Antibody substitutions against the S4 domain of a tyrosine–tRNA ligase

How does an antibody grip a surface that mixes flexible, positively charged lysines with hydrophobic side chains and exposed strand backbone? Charged and polar groups need partners to replace the water they lose, while nonpolar groups need a close fit. This is the problem posed by the S4 RNA-binding domain of tyrosine–tRNA ligase 1 from Enterococcus faecalis.

Target sequence: KNIVDWLVDTEIEPSKRQAREDVSGGAISINGDRVTDLDFAVDPTQHFDGKFVVVRKGKKNYFLAKV

Starting antibody Fv: VH: EVQLVESGGGLVQPGGSLRLSCAASGFNMDNHLMNWVRQAPGKGLEWVGEIIKILSLVTTHYAESVKGRFTISRDDSKNSLYLQMNSLKTEDTAVYYCARDHINIGPYANPDRPFSPWGQGTTVTVSS VL: DIVMTQTPLSLSVTPGQPASISCKSSQSLLDPLGTNLLNWVLQKPGQSPQRLIYEASNRASGVPDRFSGSGSGTDFTLKISRVEAEDVGVYYCMQDVDPNTFGQGTKLEIK

All structures and binding effects here are computed, not measured. Antibody residues are marked HC (heavy chain) or LC (light chain), and unmarked residues belong to the target. Numbering is sequential along each chain. Each mutant is made from and compared with the reference, the best design so far.

1. What follows from HC S56V/N104K? HC Ser56 in CDR-H2 grazes Phe48, while HC Asn104 in CDR-H3 hydrogen-bonds to Asn61 and pairs backbones with Lys60 and Tyr62. Prediction: The mutant scores below the reference and cannot be placed reliably. An added lysine near Lys60 may be repelled, but neither substitution is tested alone.

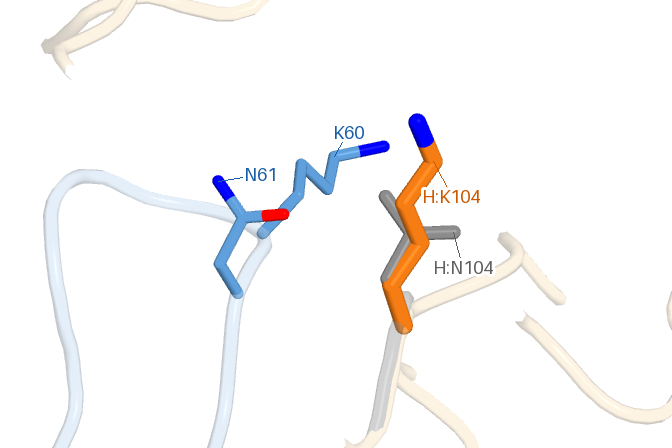
HC N104K is shown with Lys60 and Asn61, with the old side chain gray, the new one orange and target residues blue. Each close-up shows one of several predicted models, with close polar atoms joined by dashes; the text follows the consensus of the predictions, so the two can differ.

2. What does LC V97D do in CDR-L3, where the valine only brushes Lys59? Prediction: Binding is about unchanged, and the reference stays. The aspartate forms a salt bridge with Lys59, perhaps offset by lost hydrogen bonds from LC Asn100 to Lys59 and HC His102 to Lys60.

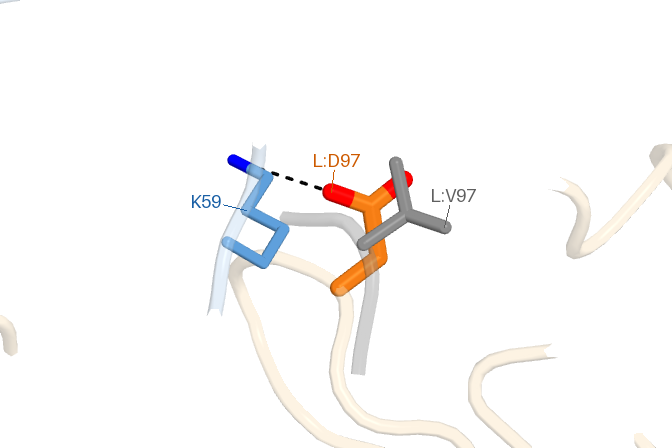
LC V97D is shown with Lys59.

3. How does LC L37I/D96E fare? Both original residues lie against Lys60, and LC Asp96 forms a salt bridge with it. Prediction: The pair boosts binding and becomes the reference. The same contacts persist, so they do not explain the gain, though the longer glutamate may reach the lysine more comfortably.

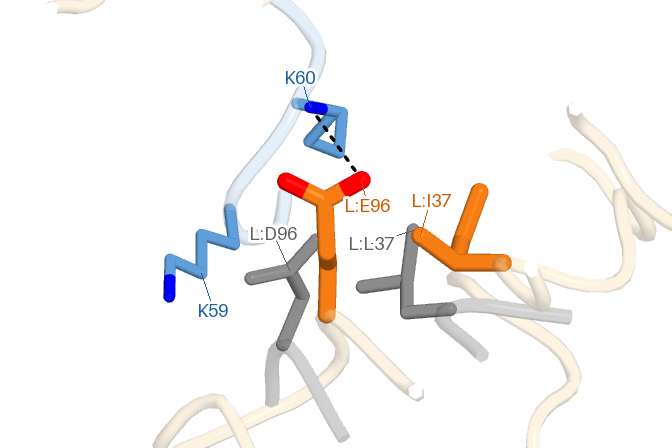
LC L37I/D96E is shown with Lys59 and Lys60.

4. What about HC L55F in CDR-H2, where the leucine rests on Phe48 and Phe52? Prediction: The mutant scores level with the reference and is not kept. The ring retains Phe48 and trades Phe52 for Leu64, apparently an even exchange of hydrophobic partners.

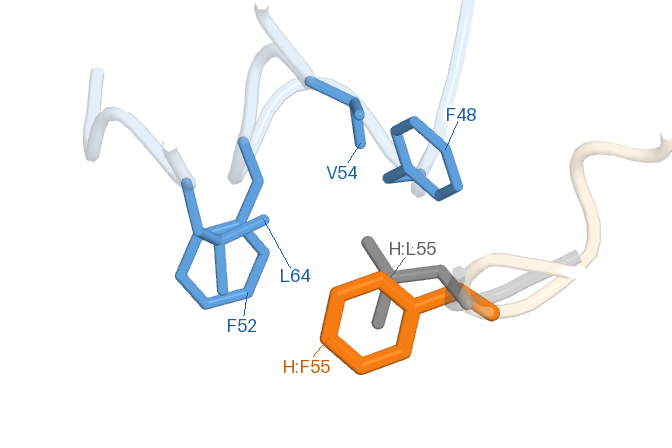
HC L55F is shown with Phe48, Phe52, Val54 and Leu64.

5. What comes of HC G106I, at a CDR-H3 glycine that pairs backbones with Tyr62 and Leu64? Prediction: Binding hardly shifts, so glycine stays. Isoleucine preserves the pairing and reaches Phe63, suggesting room for a side chain, although this one brings no clear benefit.

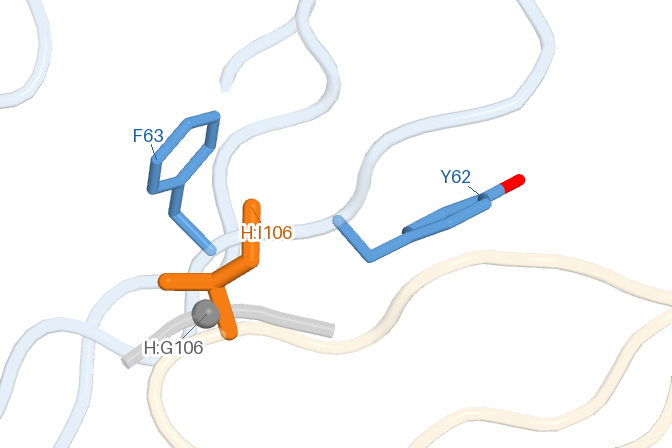
HC G106I is shown with Tyr62 and Phe63.

6. How does HC L57I/LC I37V compare? HC Leu57 lies against Asn31, Gly32, Phe48 and Val54, and LC Ile37 against Lys60. Prediction: The mutant roughly ties with the reference, which stands. HC Ile57 loses Gly32, HC Leu55 loses Phe52, and LC Val37 still meets Lys60. These similar aliphatic residues seem to preserve enough packing.

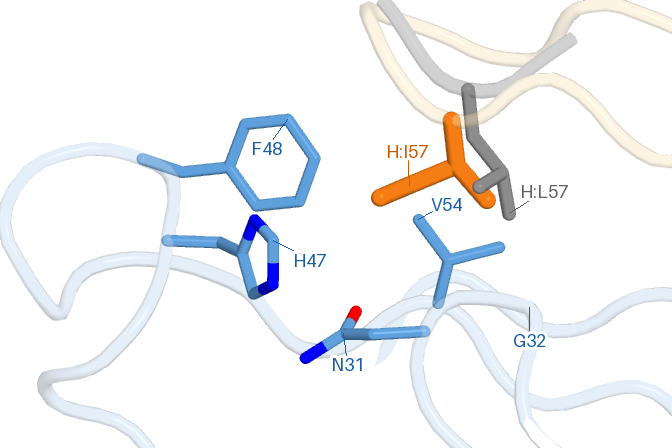
HC L57I is shown with Asn31, Gly32, His47, Phe48 and Val54.

7. What happens with HC N104L/LC N100Q? HC Asn104 hydrogen-bonds to Asn61 and the backbone on either side, and LC Asn100 to Lys59. Prediction: The mutant scores far below the reference, with no dependable model of the complex. Disrupting the asparagines' side-chain bonds may be costly, but their roles cannot be separated.

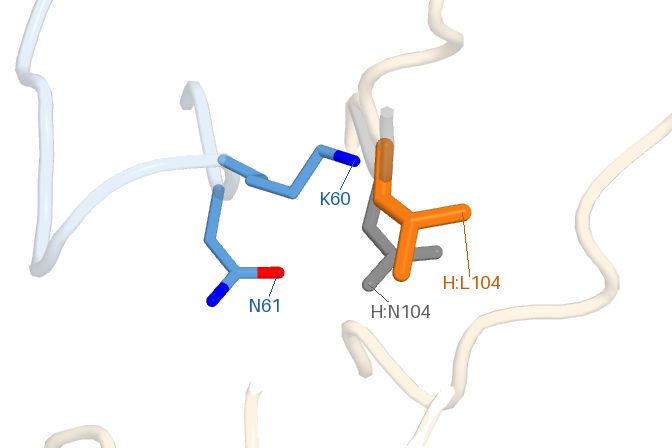
HC N104L is shown with Lys60 and Asn61.

8. What is the effect of HC H102Y, where the CDR-H3 histidine makes a backbone hydrogen bond to Lys60? Prediction: The substitution boosts binding and is carried forward. Tyrosine keeps the bond and also presses against Lys60, although HC Asn104 loses its packing with Asn61. An aromatic ring suits lysine's long hydrocarbon stem, which probably explains the gain.

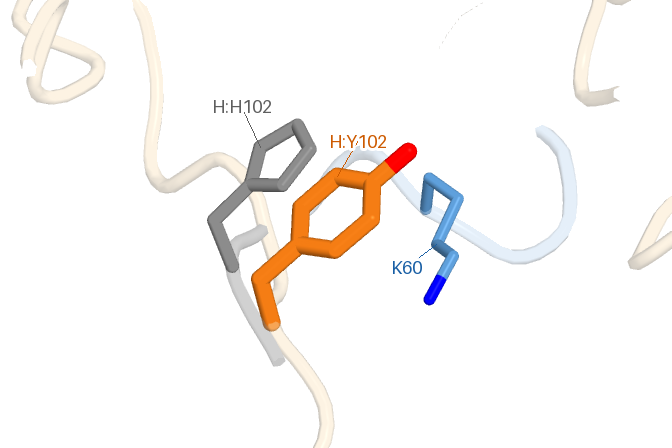
HC H102Y is shown with Lys60.

9. Where does HC L57S/LC V97Q land? HC Leu57 covers Asn31, Gly32, Phe48 and Val54, while LC Val97 skims Lys59. Prediction: It scores below the reference. Serine hydrogen-bonds to the Gly32 backbone and retains the other partners, while glutamine finds no lasting contact. A small polar residue may cover this largely hydrophobic patch poorly, though either substitution could be responsible.

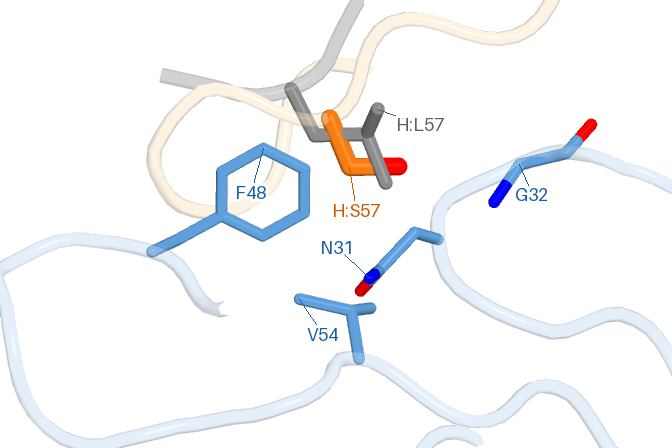
HC L57S is shown with Asn31, Gly32, Phe48 and Val54.

10. What does HC I54L do, given that this CDR-H2 isoleucine touches Val54 and Tyr62? Prediction: Binding is much the same, and the reference holds. Leucine keeps Tyr62 and swaps Val54 for Leu64, presumably burying a comparable surface.

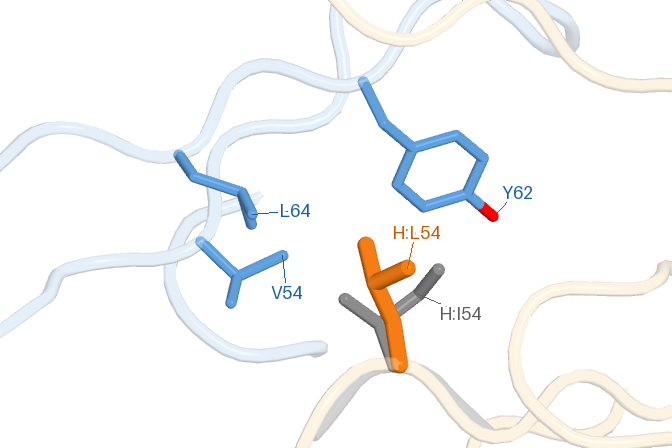
HC I54L is shown with Val54, Tyr62 and Leu64.

11. What follows from HC N104Y/G106W? In the current reference both positions pair backbones with Tyr62, and HC Asn104 also bonds to Lys60 and Asn61. Prediction: The mutant scores far above the reference and replaces it. The backbone pairing survives, and HC Tyr104 lies against Lys60 and Asn61. HC Trp106 packs against Phe63 and hydrogen-bonds to Asn61 and the Leu64 backbone. HC Tyr108 gains contact with Leu64, while LC Asp31 loses its bond to Asn61. The rings plausibly add buried surface around the paired strand, but neither can take sole credit.

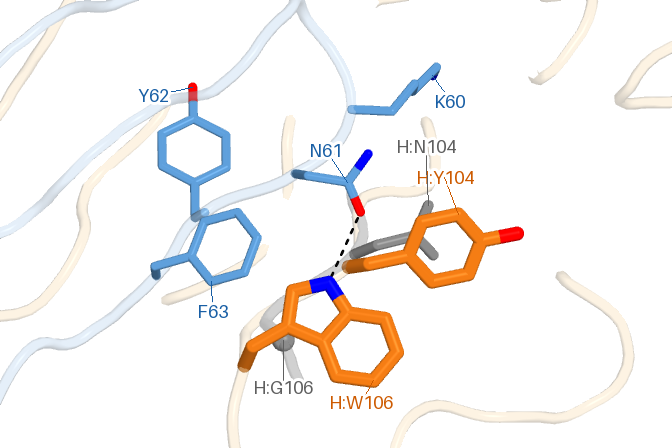
HC N104Y/G106W is shown with Lys60, Asn61, Tyr62 and Phe63.

12. How does HC I105P/W106V fare? HC Ile105 touches Leu64, and HC Trp106 engages Asn61 through Leu64. Prediction: The pair greatly diminishes binding and leaves the binding geometry uncertain. Proline may distort the paired backbone, and valine cannot supply tryptophan's broad ring or side-chain hydrogen bond.

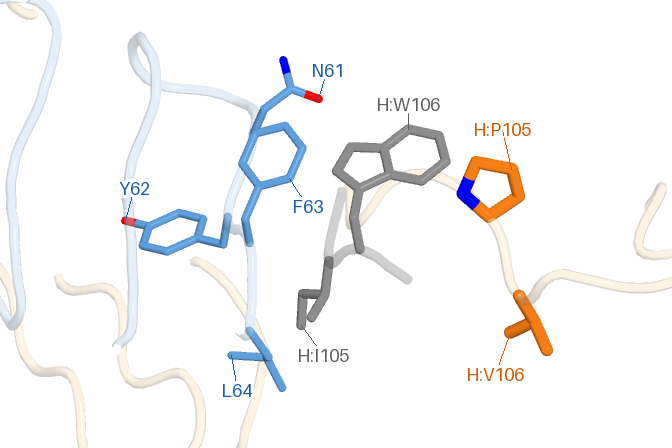
HC I105P/W106V, laid onto the reference's pose, is shown with Asn61, Tyr62, Phe63 and Leu64.

13. What about HC L55G/LC N100L? HC Leu55 sits on Phe48 and Phe52, and LC Asn100 hydrogen-bonds to Lys59. Prediction: The mutant scores below the reference. Glycine merely grazes Asp49, and the new leucine scarcely reaches Lys59. The lost packing and hydrogen bond seem to outweigh new links from HC Glu50 to Arg56 and HC Ser56 to Asp49.

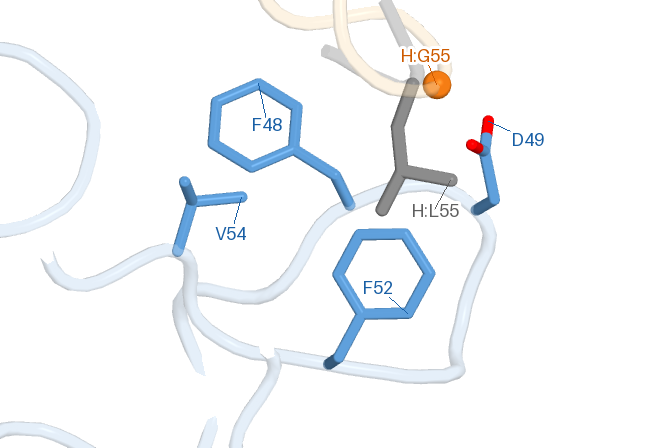
HC L55G is shown with Phe48, Asp49, Phe52 and Val54.

14. What comes of HC Y104P/LC D98Q? HC Tyr104 covers Lys60 and Asn61 and pairs backbones with Lys60 and Tyr62, while LC Asp98 makes a backbone hydrogen bond to Lys59. Prediction: Binding is sharply diminished. Proline keeps only the Tyr62 bond, glutamine barely meets Lys59, and HC Ile105 shifts from Leu64 to Tyr62. Proline has no amide hydrogen to donate, which likely contributes by breaking the pairing with Lys60.

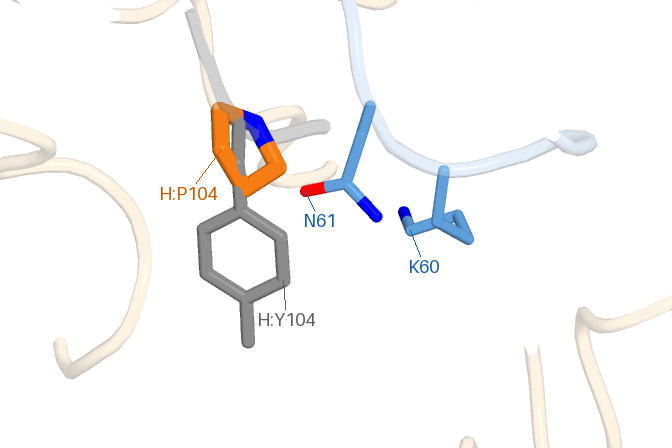
HC Y104P is shown with Lys60 and Asn61.

15. What does HC Y104L do alone, replacing the ring that lies against Lys60 and Asn61? Prediction: It scores below the reference. Leucine preserves the backbone pairing and the Asn61 contact but no longer packs against Lys60, suggesting that covering this lysine is part of tyrosine's value.

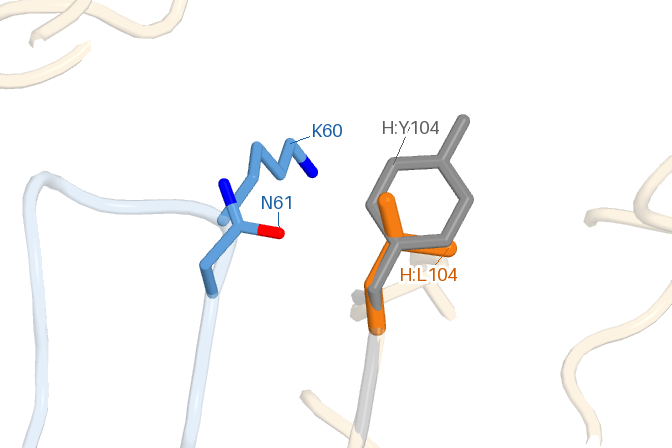
HC Y104L is shown with Lys60 and Asn61.

16. How does HC P107I/Y108F compare? In CDR-H3, HC Pro107 brushes Leu64 and HC Tyr108 rests against it. Prediction: The mutant scores far below the reference. Isoleucine and HC Leu55 now meet Leu64, while phenylalanine only skims Lys66. These contacts do not readily explain so large a drop, which might reflect the loss of proline's rigidity or tyrosine's hydroxyl.

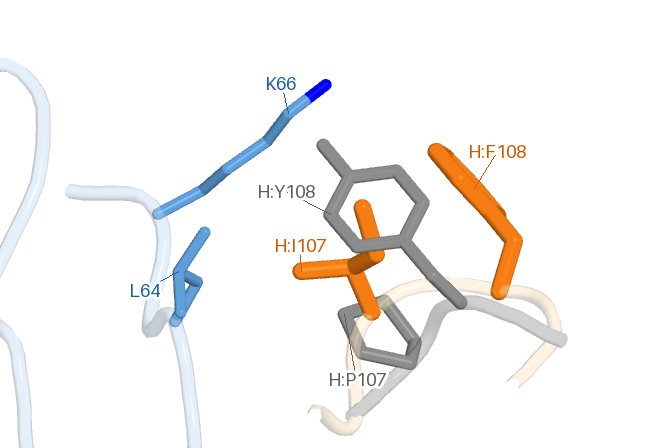
HC P107I/Y108F is shown with Leu64 and Lys66.

17. What happens with HC Y104R/W106G, where the existing rings contact Lys60, Asn61 and Phe63? Prediction: The pair strongly diminishes binding. Backbone bonds to Lys60 and Tyr62 remain, but the rings' packing disappears, as do the Leu64 backbone bond and HC Tyr108's contact with Leu64. Pairing alone apparently cannot compensate, and arginine may also be unwelcome beside Lys60.

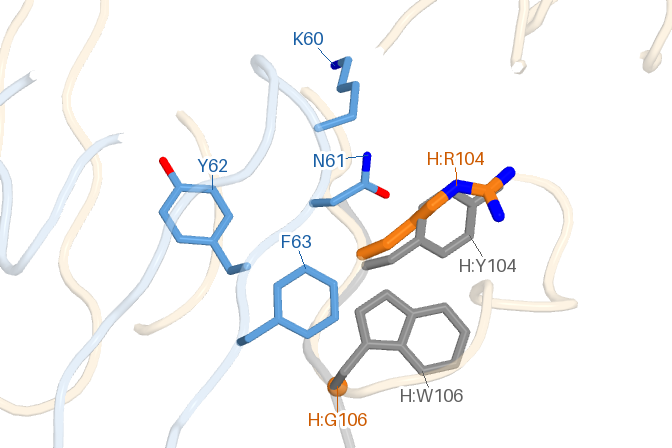
HC Y104R/W106G is shown with Lys60, Asn61, Tyr62 and Phe63.

The best design overall is mutant 11, which carries HC H102Y/N104Y/G106W and LC L37I/D96E. It is predicted to bind far better than the start, and its interface is modelled with confidence.

Final sequence: VH: EVQLVESGGGLVQPGGSLRLSCAASGFNMDNHLMNWVRQAPGKGLEWVGEIIKILSLVTTHYAESVKGRFTISRDDSKNSLYLQMNSLKTEDTAVYYCARDYIYIWPYANPDRPFSPWGQGTTVTVSS VL: DIVMTQTPLSLSVTPGQPASISCKSSQSLLDPLGTNILNWVLQKPGQSPQRLIYEASNRASGVPDRFSGSGSGTDFTLKISRVEAEDVGVYYCMQEVDPNTFGQGTKLEIK

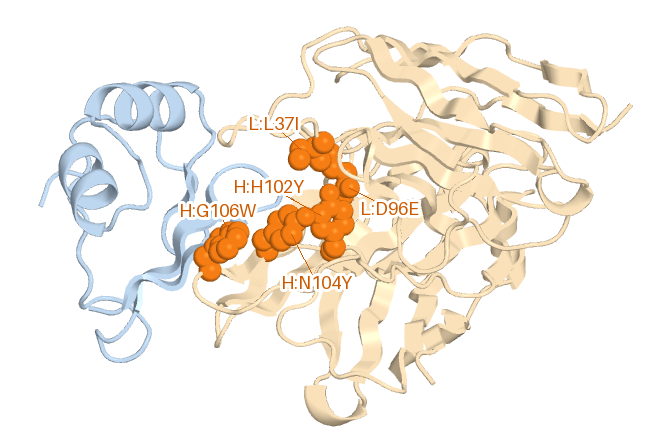
The whole final complex shows the target in pale blue and the binder in pale orange, with side chains that differ from the start as orange spheres.

What does this target want from a binder? The predictions favor a CDR-H3 whose backbone pairs with Lys60, Tyr62 and Leu64 and whose aromatic side chains flank that pairing: tyrosines at HC 102 and 104 against Lys60, together with tryptophan at HC 106 against Asn61 and Phe63. In the favored design, acidic HC Glu50 meets Lys59, while HC Asp101 and LC Glu96 meet Lys60. LC Asp98 and LC Asn100 add hydrogen bonds to Lys59. Hydrophobic residues at HC 54, 55 and 57 cover the patch around Phe48, Val54 and Tyr62, where exact shape seems to matter less.

The predictions disfavor leucine in place of HC Tyr104. On the less certain evidence of paired substitutions, they also disfavor proline at HC 104 or 105, positive charge at HC 104, very small residues at HC 55 or 57, and replacing LC Asn100 or the HC Pro107–Tyr108 pair. An added salt bridge or hydrophobic contact does not by itself ensure a predicted gain.